# Single-residue variants of a minibinder against the methanogen homoaconitase small subunit

The target was the methanogen homoaconitase small subunit.

Target sequence: MALRIEGKVWRFPDNIDTDLIIPGKYLRTTDLSVFAAHAMEGIDPDFAKKVGKGDIIVSGRNFGCGSSREQAPLALKHAGVGCVVAESFARIFFRNAINVGLPIMEASVGCRTGDHAIVDIEAGTVACNGRVYHGTKLPDFLVEILADGGLVAHRRKESR

Starting binder sequence: MSPEEIRQAGKQEAYEFLRFLLKALRKSKNKKLRNYARSEIDDAIEKYGLSGKLKEVIEEIRAVLAQ

Modelled complex:
């Protein structure tokens, strides 16, 4: 199975914490549409309105730092973000992204907002502006969870 | 189902998943897989406590991670 994501790049700086991804005031509900509608609101109030399905977040160090929030990767996924490429992820965000089925890759890439990119999670590559960037491949165990759409779906498949 | 029966079912599911994770950890020293595993056992302990079969598989995972 291939996790290949193609879309427009949205570039953000280092230290995008979970409050920037989904402000705490929206966590009083379990409504995924609310999370999606306010994705990245802490740093770009128009992101959720402008993001297209399959679009790619490119960020720096410590993406998803701050408090543990499963709502953060859920907000991104349900807003239509196809994957997040970051130089590094906070450990808790990394786990939560895998478990909700939001593809992620650790890589340093030179893409800018508005660029077109192709991310191949299994190959560990990002193609952008005529260049191919190489990121860290995920081990097969985690790729299978992502390919199934998250841990809940993965467990249902395995319980058969 | 009673609340205790629901909790025990969730604990059994966590145990089974950690068994699959343990098998993968024995075949790979990949840093991302190992960090993922640390987060999963922390979550399982927080939700279900450290007892029974769950304790046994967590101890095996911790032993592999110490290598």
């Amino acid at each position: 199975m291939a996790l290949r994501i193609e879309g427009k790049v949205w570039r953000f700086p280092d230290n995008i914490d979970t409050d920037l991804i989904i402000p705490g005031k929206y966590l009083r509900t379990t409504d995924l549409s609310v999370f999606a509608a306010h994705a990245m609101e802490g740093i770009d109030p128009d992101f959720a309105k402008k993001v297209g399905k399959g679009d790619i977040i490119v960020s720096g160090r410590n993406f998803g730092c701050g408090s543990s929030r499963e709502q953060a990767p859920l907000a991104l996924k349900h807003a239509g973000v196809g994957c997040v490429v970051a130089e590094s992820f906070a450990r808790i965000f990394f786990r939560n992204a895998i478990n909700v089925g939001l593809p992620i890759m650790e890589a340093s890439v030179g893409c800018r907002t508005g660029d077109h990119a192709i991310v191949d999670i299994e190959a560990g590559t990002v193609a952008c502006n005529g260049r191919v960037y190489h990121g860290t491949k995920l081990p097969d165990f985690l790729v299978e969870i992502l390919a199934d759409g998250g841990l809940v779906a993965h467990r249902r498949k395995e319980s058969r | 189902m009673s609340p205790e029966e629901i909790r025990q079912a969730g604990k059994q599911e966590a145990y089974e998943f950690l068994r699959f994770l343990l098998k993968a950890l024995r075949k790979s020293k990949n840093k991302k897989l190992r960090n993922y595993a640390r987060s999963e056992i922390d979550d399982a302990i927080e939700k279900y406590g450290l007892s029974g079969k769950l304790k046994e598989v967590i101890e095996e995972i911790r032993a592999v991670l110490a290598q």

All structures and binding outcomes came from computed predictions of the interface, not from measurement.

Round 1. Following the edit of Leu33 to Tyr, predicted affinity decreased sharply relative to the starting design, the first parent. Leu33, in binder helix 2, had rested against target Pro139, Phe141 and Leu142, whereas the variant could not be placed reliably. This nonpolar patch probably had too little room for tyrosine.

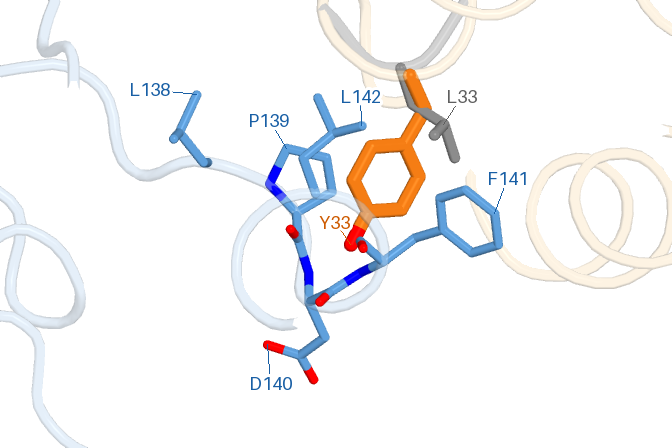
Leu33 to Tyr, overlaid on the parent's pose near target Pro139, Phe141 and Leu142, with the old side chain gray, the new one orange and target residues blue. The close-ups each come from a single predicted structure, whose polar contacts are dashed; the text goes by what most predictions agree on, which may be fewer bonds.

Round 2. Here Asp42 to Thr was examined, and predicted binding was enhanced. Neither side chain at this helix 2 position touched the target consistently, so the contacts did not explain the gain. The edit was carried forward.

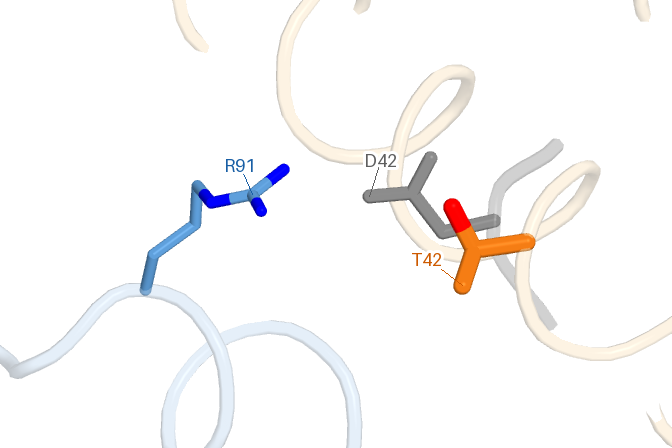
Asp42 to Thr, shown with target Arg91.

Round 3. With Lys32 to Ile, the modelled complex seemed much more tightly bound. In binder helix 2, lysine had lain against target Phe94 and formed a salt bridge with target Glu106. Isoleucine gave up the bridge, kept Phe94 and added target Thr136 and Pro139, suggesting that nonpolar packing was worth more here than the charge pair. Binder Glu40 also gained packing against target Arg95, binder Lys47 came near that arginine's like charge, and binder Asn35 lost its contact with target Arg91. This variant became the parent.

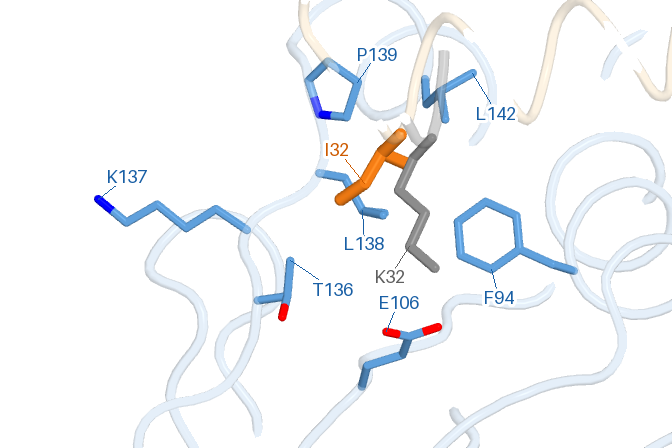
Lys32 to Ile, with target Phe94, Glu106, Thr136 and Pro139.

Round 4. Phe20 to Pro was evaluated, and the variant was predicted to bind about as tightly as the parent. In binder helix 1, a contact with target Glu158 gave way to a glancing one with target Phe141. The ring apparently contributed little, and even proline, which usually disturbs helices, was tolerated. The parent was retained.

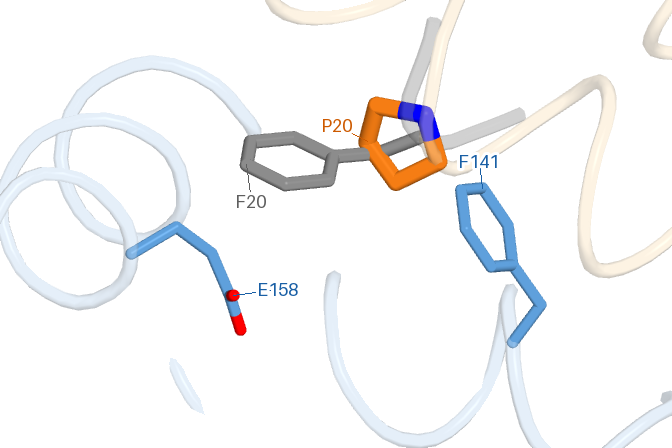
Phe20 to Pro, with target Phe141 and Glu158.

Round 5. Following Glu60 to Gln, computed affinity was roughly maintained. Neither residue at this position in binder helix 3 made a lasting target contact. Binder Phe20 lost its contact with target Glu158, again suggesting that this pairing mattered little. The edit was not kept.

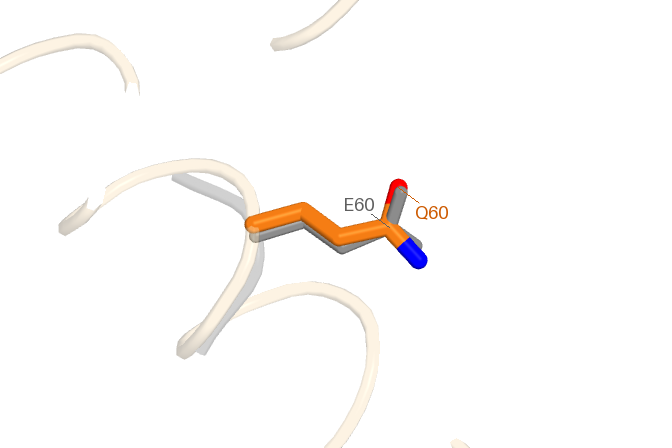
Glu60 to Gln, with no target residue near enough to be drawn.

Round 6. Here Tyr36 to Phe was examined, and predicted binding was greatly diminished. Tyr36, in binder helix 2, had packed against target Arg95, Ile98, Asn99 and Leu142 and formed a hydrogen bond to Asn99. Phenylalanine kept every partner except Asn99, which pointed to the hydroxyl as an important anchor. Tyrosine was retained.

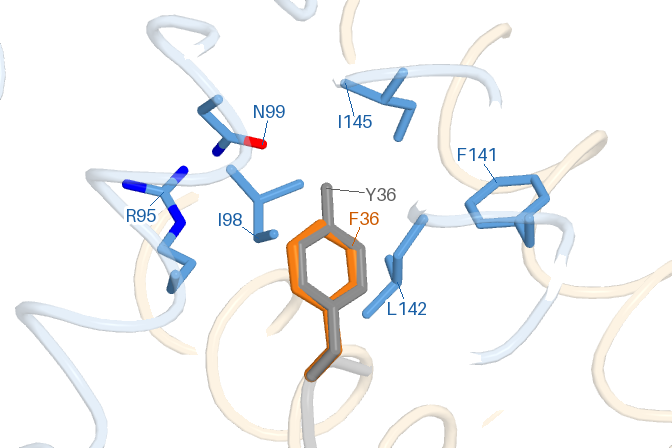
Tyr36 to Phe, with target Arg95, Ile98, Asn99 and Leu142.

Round 7. With Leu21 to Phe, the modelled complex seemed far more loosely bound. Both side chains reached from binder helix 1 to target Phe141, and binder Phe17 gained a contact with target Arg155. The contacts alone did not account for the loss, although the larger ring may have fitted poorly. The edit was dropped.

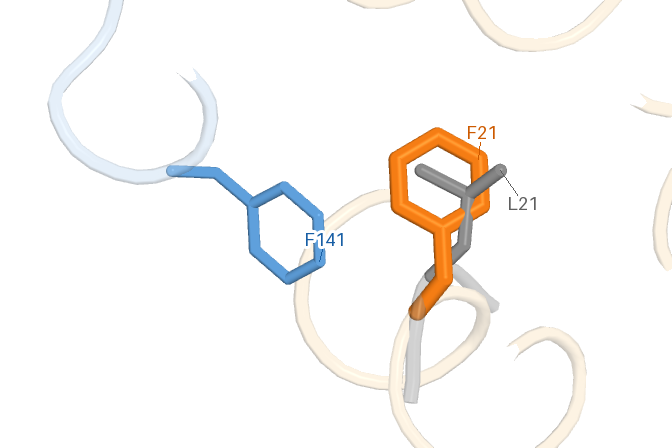
Leu21 to Phe, beside target Phe141.

Round 8. Ser39 to Asp was evaluated, and the variant was expected to bind about as tightly as the parent. In binder helix 2, aspartate kept serine's contact with target Arg95 and added packing and a salt bridge with target Arg91. However, binder Ile32 lost target Thr136, binder Glu40 stopped packing against Arg95, and binder Lys47 no longer lay near that arginine. These changes may have cancelled out, and the parent stood.

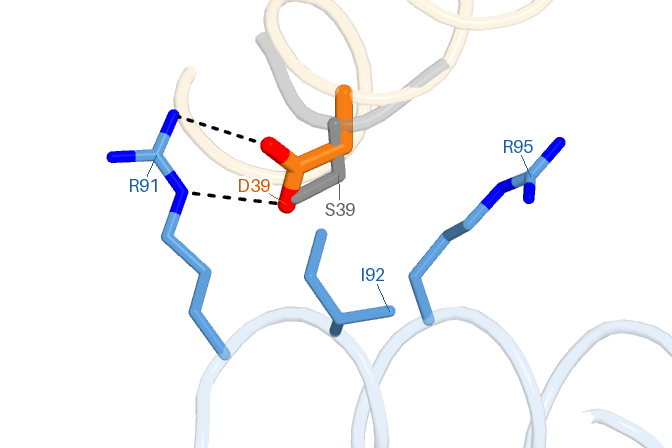
Ser39 to Asp, with target Arg91, Ile92 and Arg95.

Round 9. Following Ala24 to Gln, predicted affinity decreased. This helix 1 position still touched target Phe141, but binder Phe17 exchanged target Ile145 for target Arg155, to which binder Glu13 gained a backbone hydrogen bond. The longer, polar side chain may have nudged the helix away from its nonpolar seat. Alanine was kept.

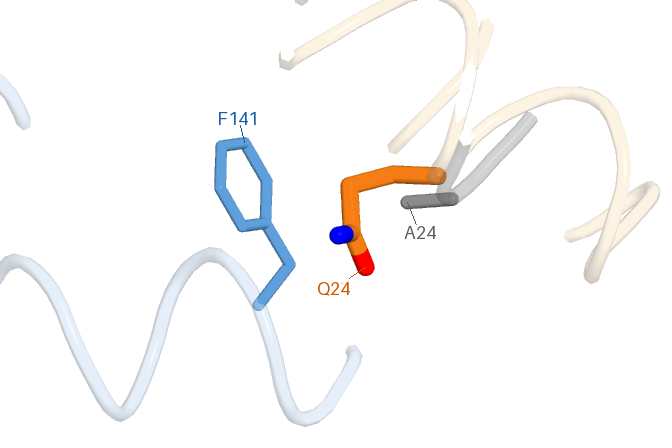
Ala24 to Gln, beside target Phe141.

Round 10. Here Tyr36 to Leu was examined, and computed binding was severely diminished. No dependable binding arrangement emerged. Leucine could not reproduce the hydrogen bond to target Asn99 and probably covered target Ile98 and Leu142 less well. The edit was discarded.

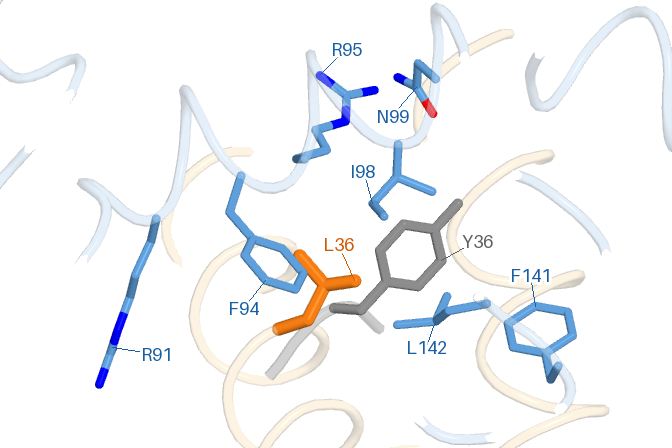
Tyr36 to Leu, with target Arg95, Ile98, Asn99 and Leu142.

Round 11. With Ser39 to Lys, the predicted complex seemed much more loosely bound. Serine had sat against target Arg95, whereas the variant's placement was uncertain. Repulsion between lysine and target Arg91 and Arg95 was a plausible cause. The parent was unchanged.

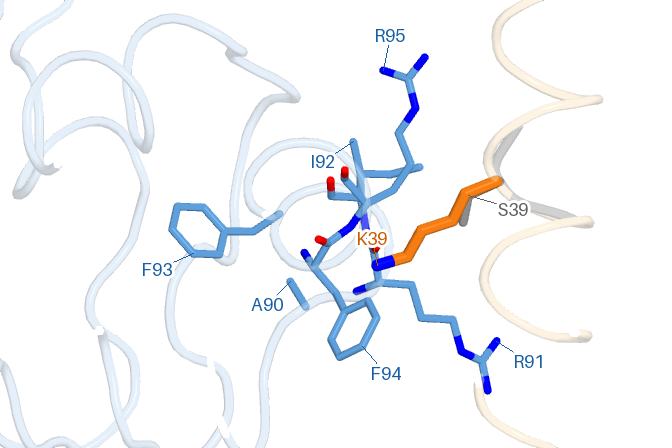
Ser39 to Lys, overlaid on the parent's pose near target Arg91, Ile92 and Arg95.

Round 12. Leu33 to Arg was evaluated, and the result was predicted to be a far looser binder than the parent. Leucine's contacts with target Pro139 and Phe141 gave way to a poorly defined complex, probably because a long, charged side chain did not suit that nonpolar surface. Leucine was retained.

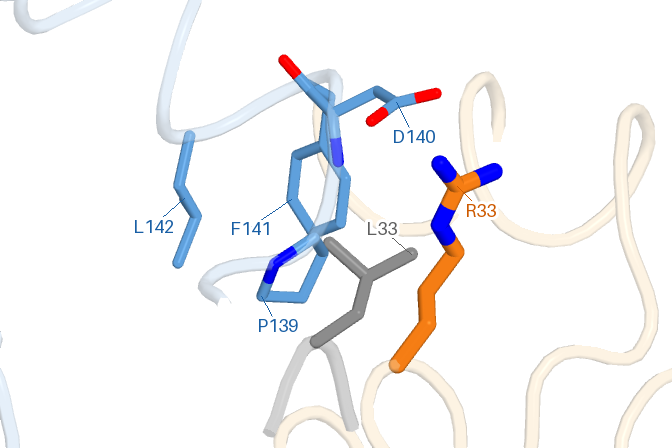
Leu33 to Arg, with target Pro139, Phe141 and Leu142.

Round 13. Following Tyr36 to Ala, modelled affinity fell steeply. The binder had no reliable position on the target, presumably because alanine removed both the hydrogen bond to target Asn99 and the ring that met target Arg95, Ile98 and Leu142. The edit was set aside.

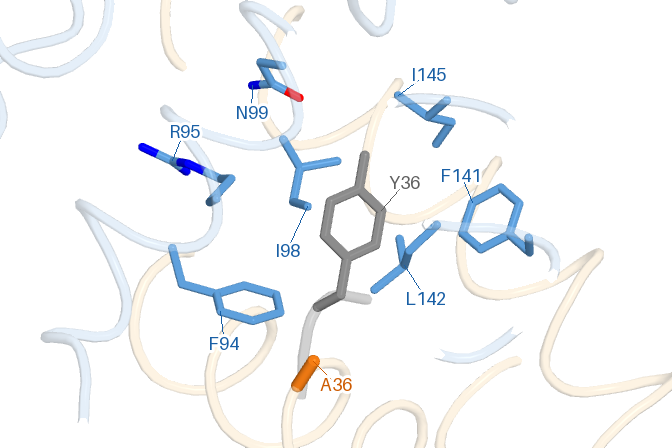
Tyr36 to Ala, with target Arg95, Ile98, Asn99 and Leu142.

Round 14. Here Leu33 to Tyr was examined in the parent carrying Ile32 and Thr42, and predicted binding was greatly diminished. Leucine had contacted target Pro139 and Phe141, while tyrosine gave no trustworthy arrangement, as in round 1. The intervening edits had apparently made no room for it, and it was not kept.

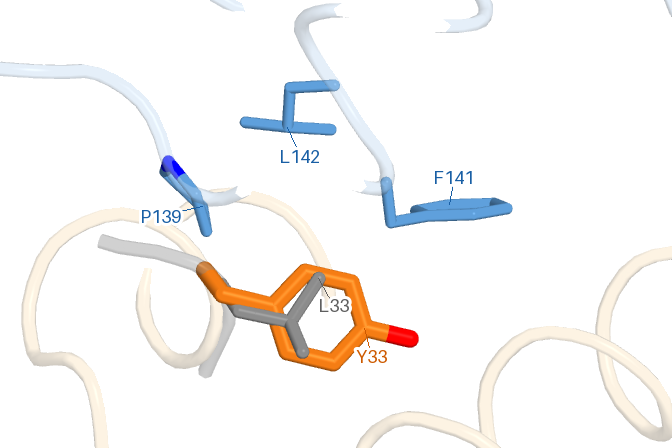
Leu33 to Tyr, with target Pro139, Phe141 and Leu142.

Round 15. With Leu21 to Tyr, the computed complex seemed far more loosely bound. Leucine had leaned on target Phe141, but the variant could not be positioned with confidence. Together with round 7, this suggested that aromatic side chains were too bulky or rigid here. The parent was retained.

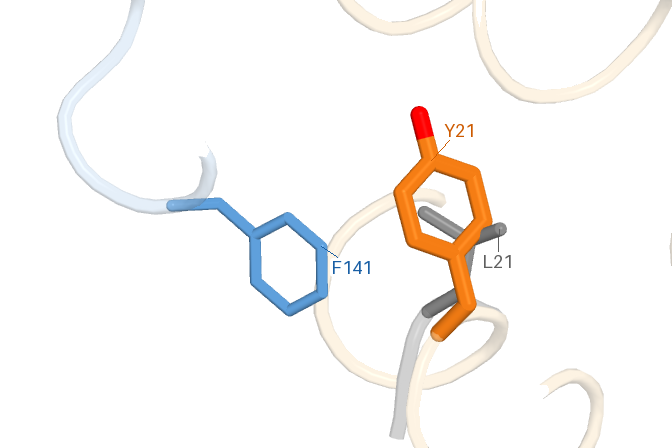
Leu21 to Tyr, beside target Phe141.

Round 16. Ser39 to Val was evaluated, and the result was predicted to be a tighter binder than the parent. Serine had touched only target Arg95, whereas valine also reached target Arg91 and Ile92. A compact nonpolar group probably fitted against the isoleucine and the arginines' hydrocarbon stems without introducing a charge, as aspartate and lysine had. This variant became the parent.

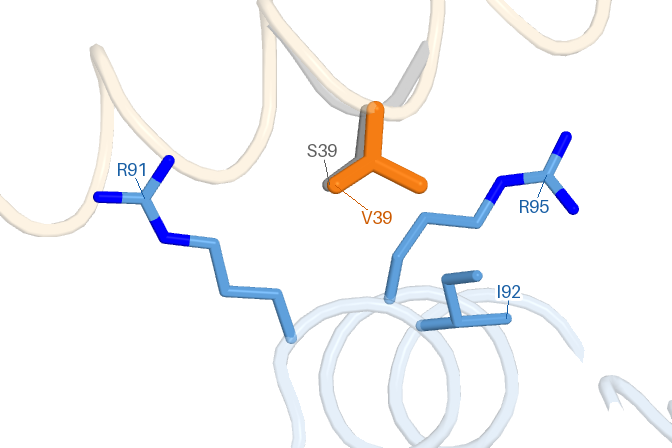
Ser39 to Val, with target Arg91, Ile92 and Arg95.

Round 17. Following Leu21 to Lys, predicted affinity decreased sharply. Lysine lost target Phe141 and only grazed target Arg95, Asn99 and Leu151. Binder Phe17 moved from target Phe141 and Ile145 to target Val152 and Arg155, binder Glu16 formed a salt bridge with Arg155, and binder Leu33 lost target Pro139. The charge seemed to have displaced helix 1 from the nonpolar patch, and the edit was dropped.

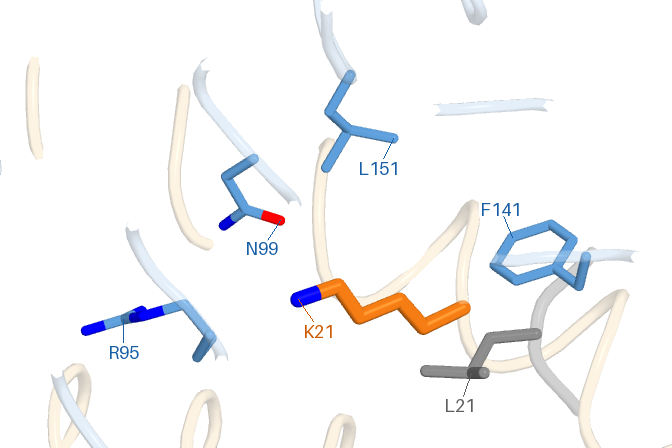
Leu21 to Lys, with target Arg95, Asn99, Phe141 and Leu151.

Round 18. Here Tyr36 to Gln was examined, and modelled binding was greatly diminished. No well-defined complex was obtained. Although glutamine can form hydrogen bonds, it probably lacked both the reach toward target Asn99 and the flat packing surface of tyrosine. The parent was retained.

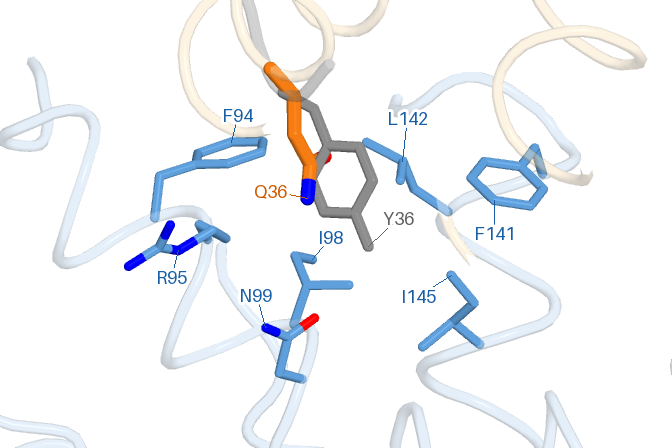
Tyr36 to Gln, with target Arg95, Ile98, Asn99 and Leu142.

The best design was that of round 16, combining Lys32 to Ile, Ser39 to Val and Asp42 to Thr. It was predicted to bind far more tightly than the starting design, with a confidently modelled interface.

Final binder sequence: MSPEEIRQAGKQEAYEFLRFLLKALRKSKNKILRNYARVEITDAIEKYGLSGKLKEVIEEIRAVLAQ

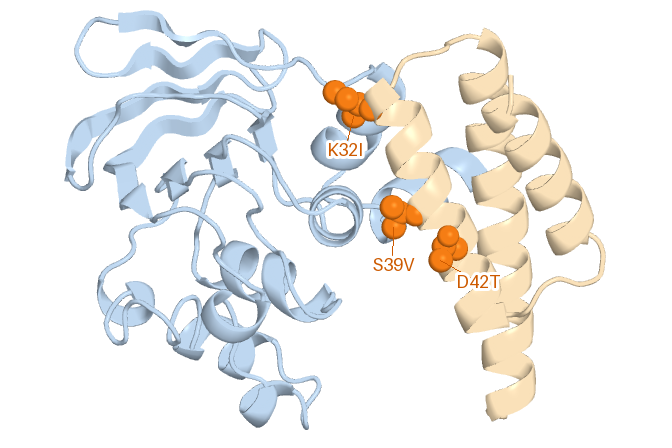
The whole final complex, with the target pale blue, the binder pale orange and the side chains that differ from the start as orange spheres.

Overall, the predictions favored a nonpolar binder face around target Pro139, Phe141 and Leu142, supplied by binder Phe17, Leu21, Ala24 and Leu33, although Phe17 itself was never varied. Leucine was preferred at positions 21 and 33 and a small side chain at 24, while isoleucine at 32 extended the face across target Phe94 and Thr136. Binder position 36 called for tyrosine, apparently for both its ring and its hydrogen bond to target Asn99. Beside target Arg91, Ile92 and Arg95, compact, nonpolar valine was favored at binder position 39, and the unedited binder residues Glu40 and Asp43 formed salt bridges with Arg95. Threonine was preferred to aspartate at binder position 42 without an evident contact, and positions 20 and 60 each tolerated the one edit tried. The predictions disfavored aromatic or positively charged residues at binder positions 21 and 33, glutamine at 24, lysine at 39 and every tested replacement of Tyr36.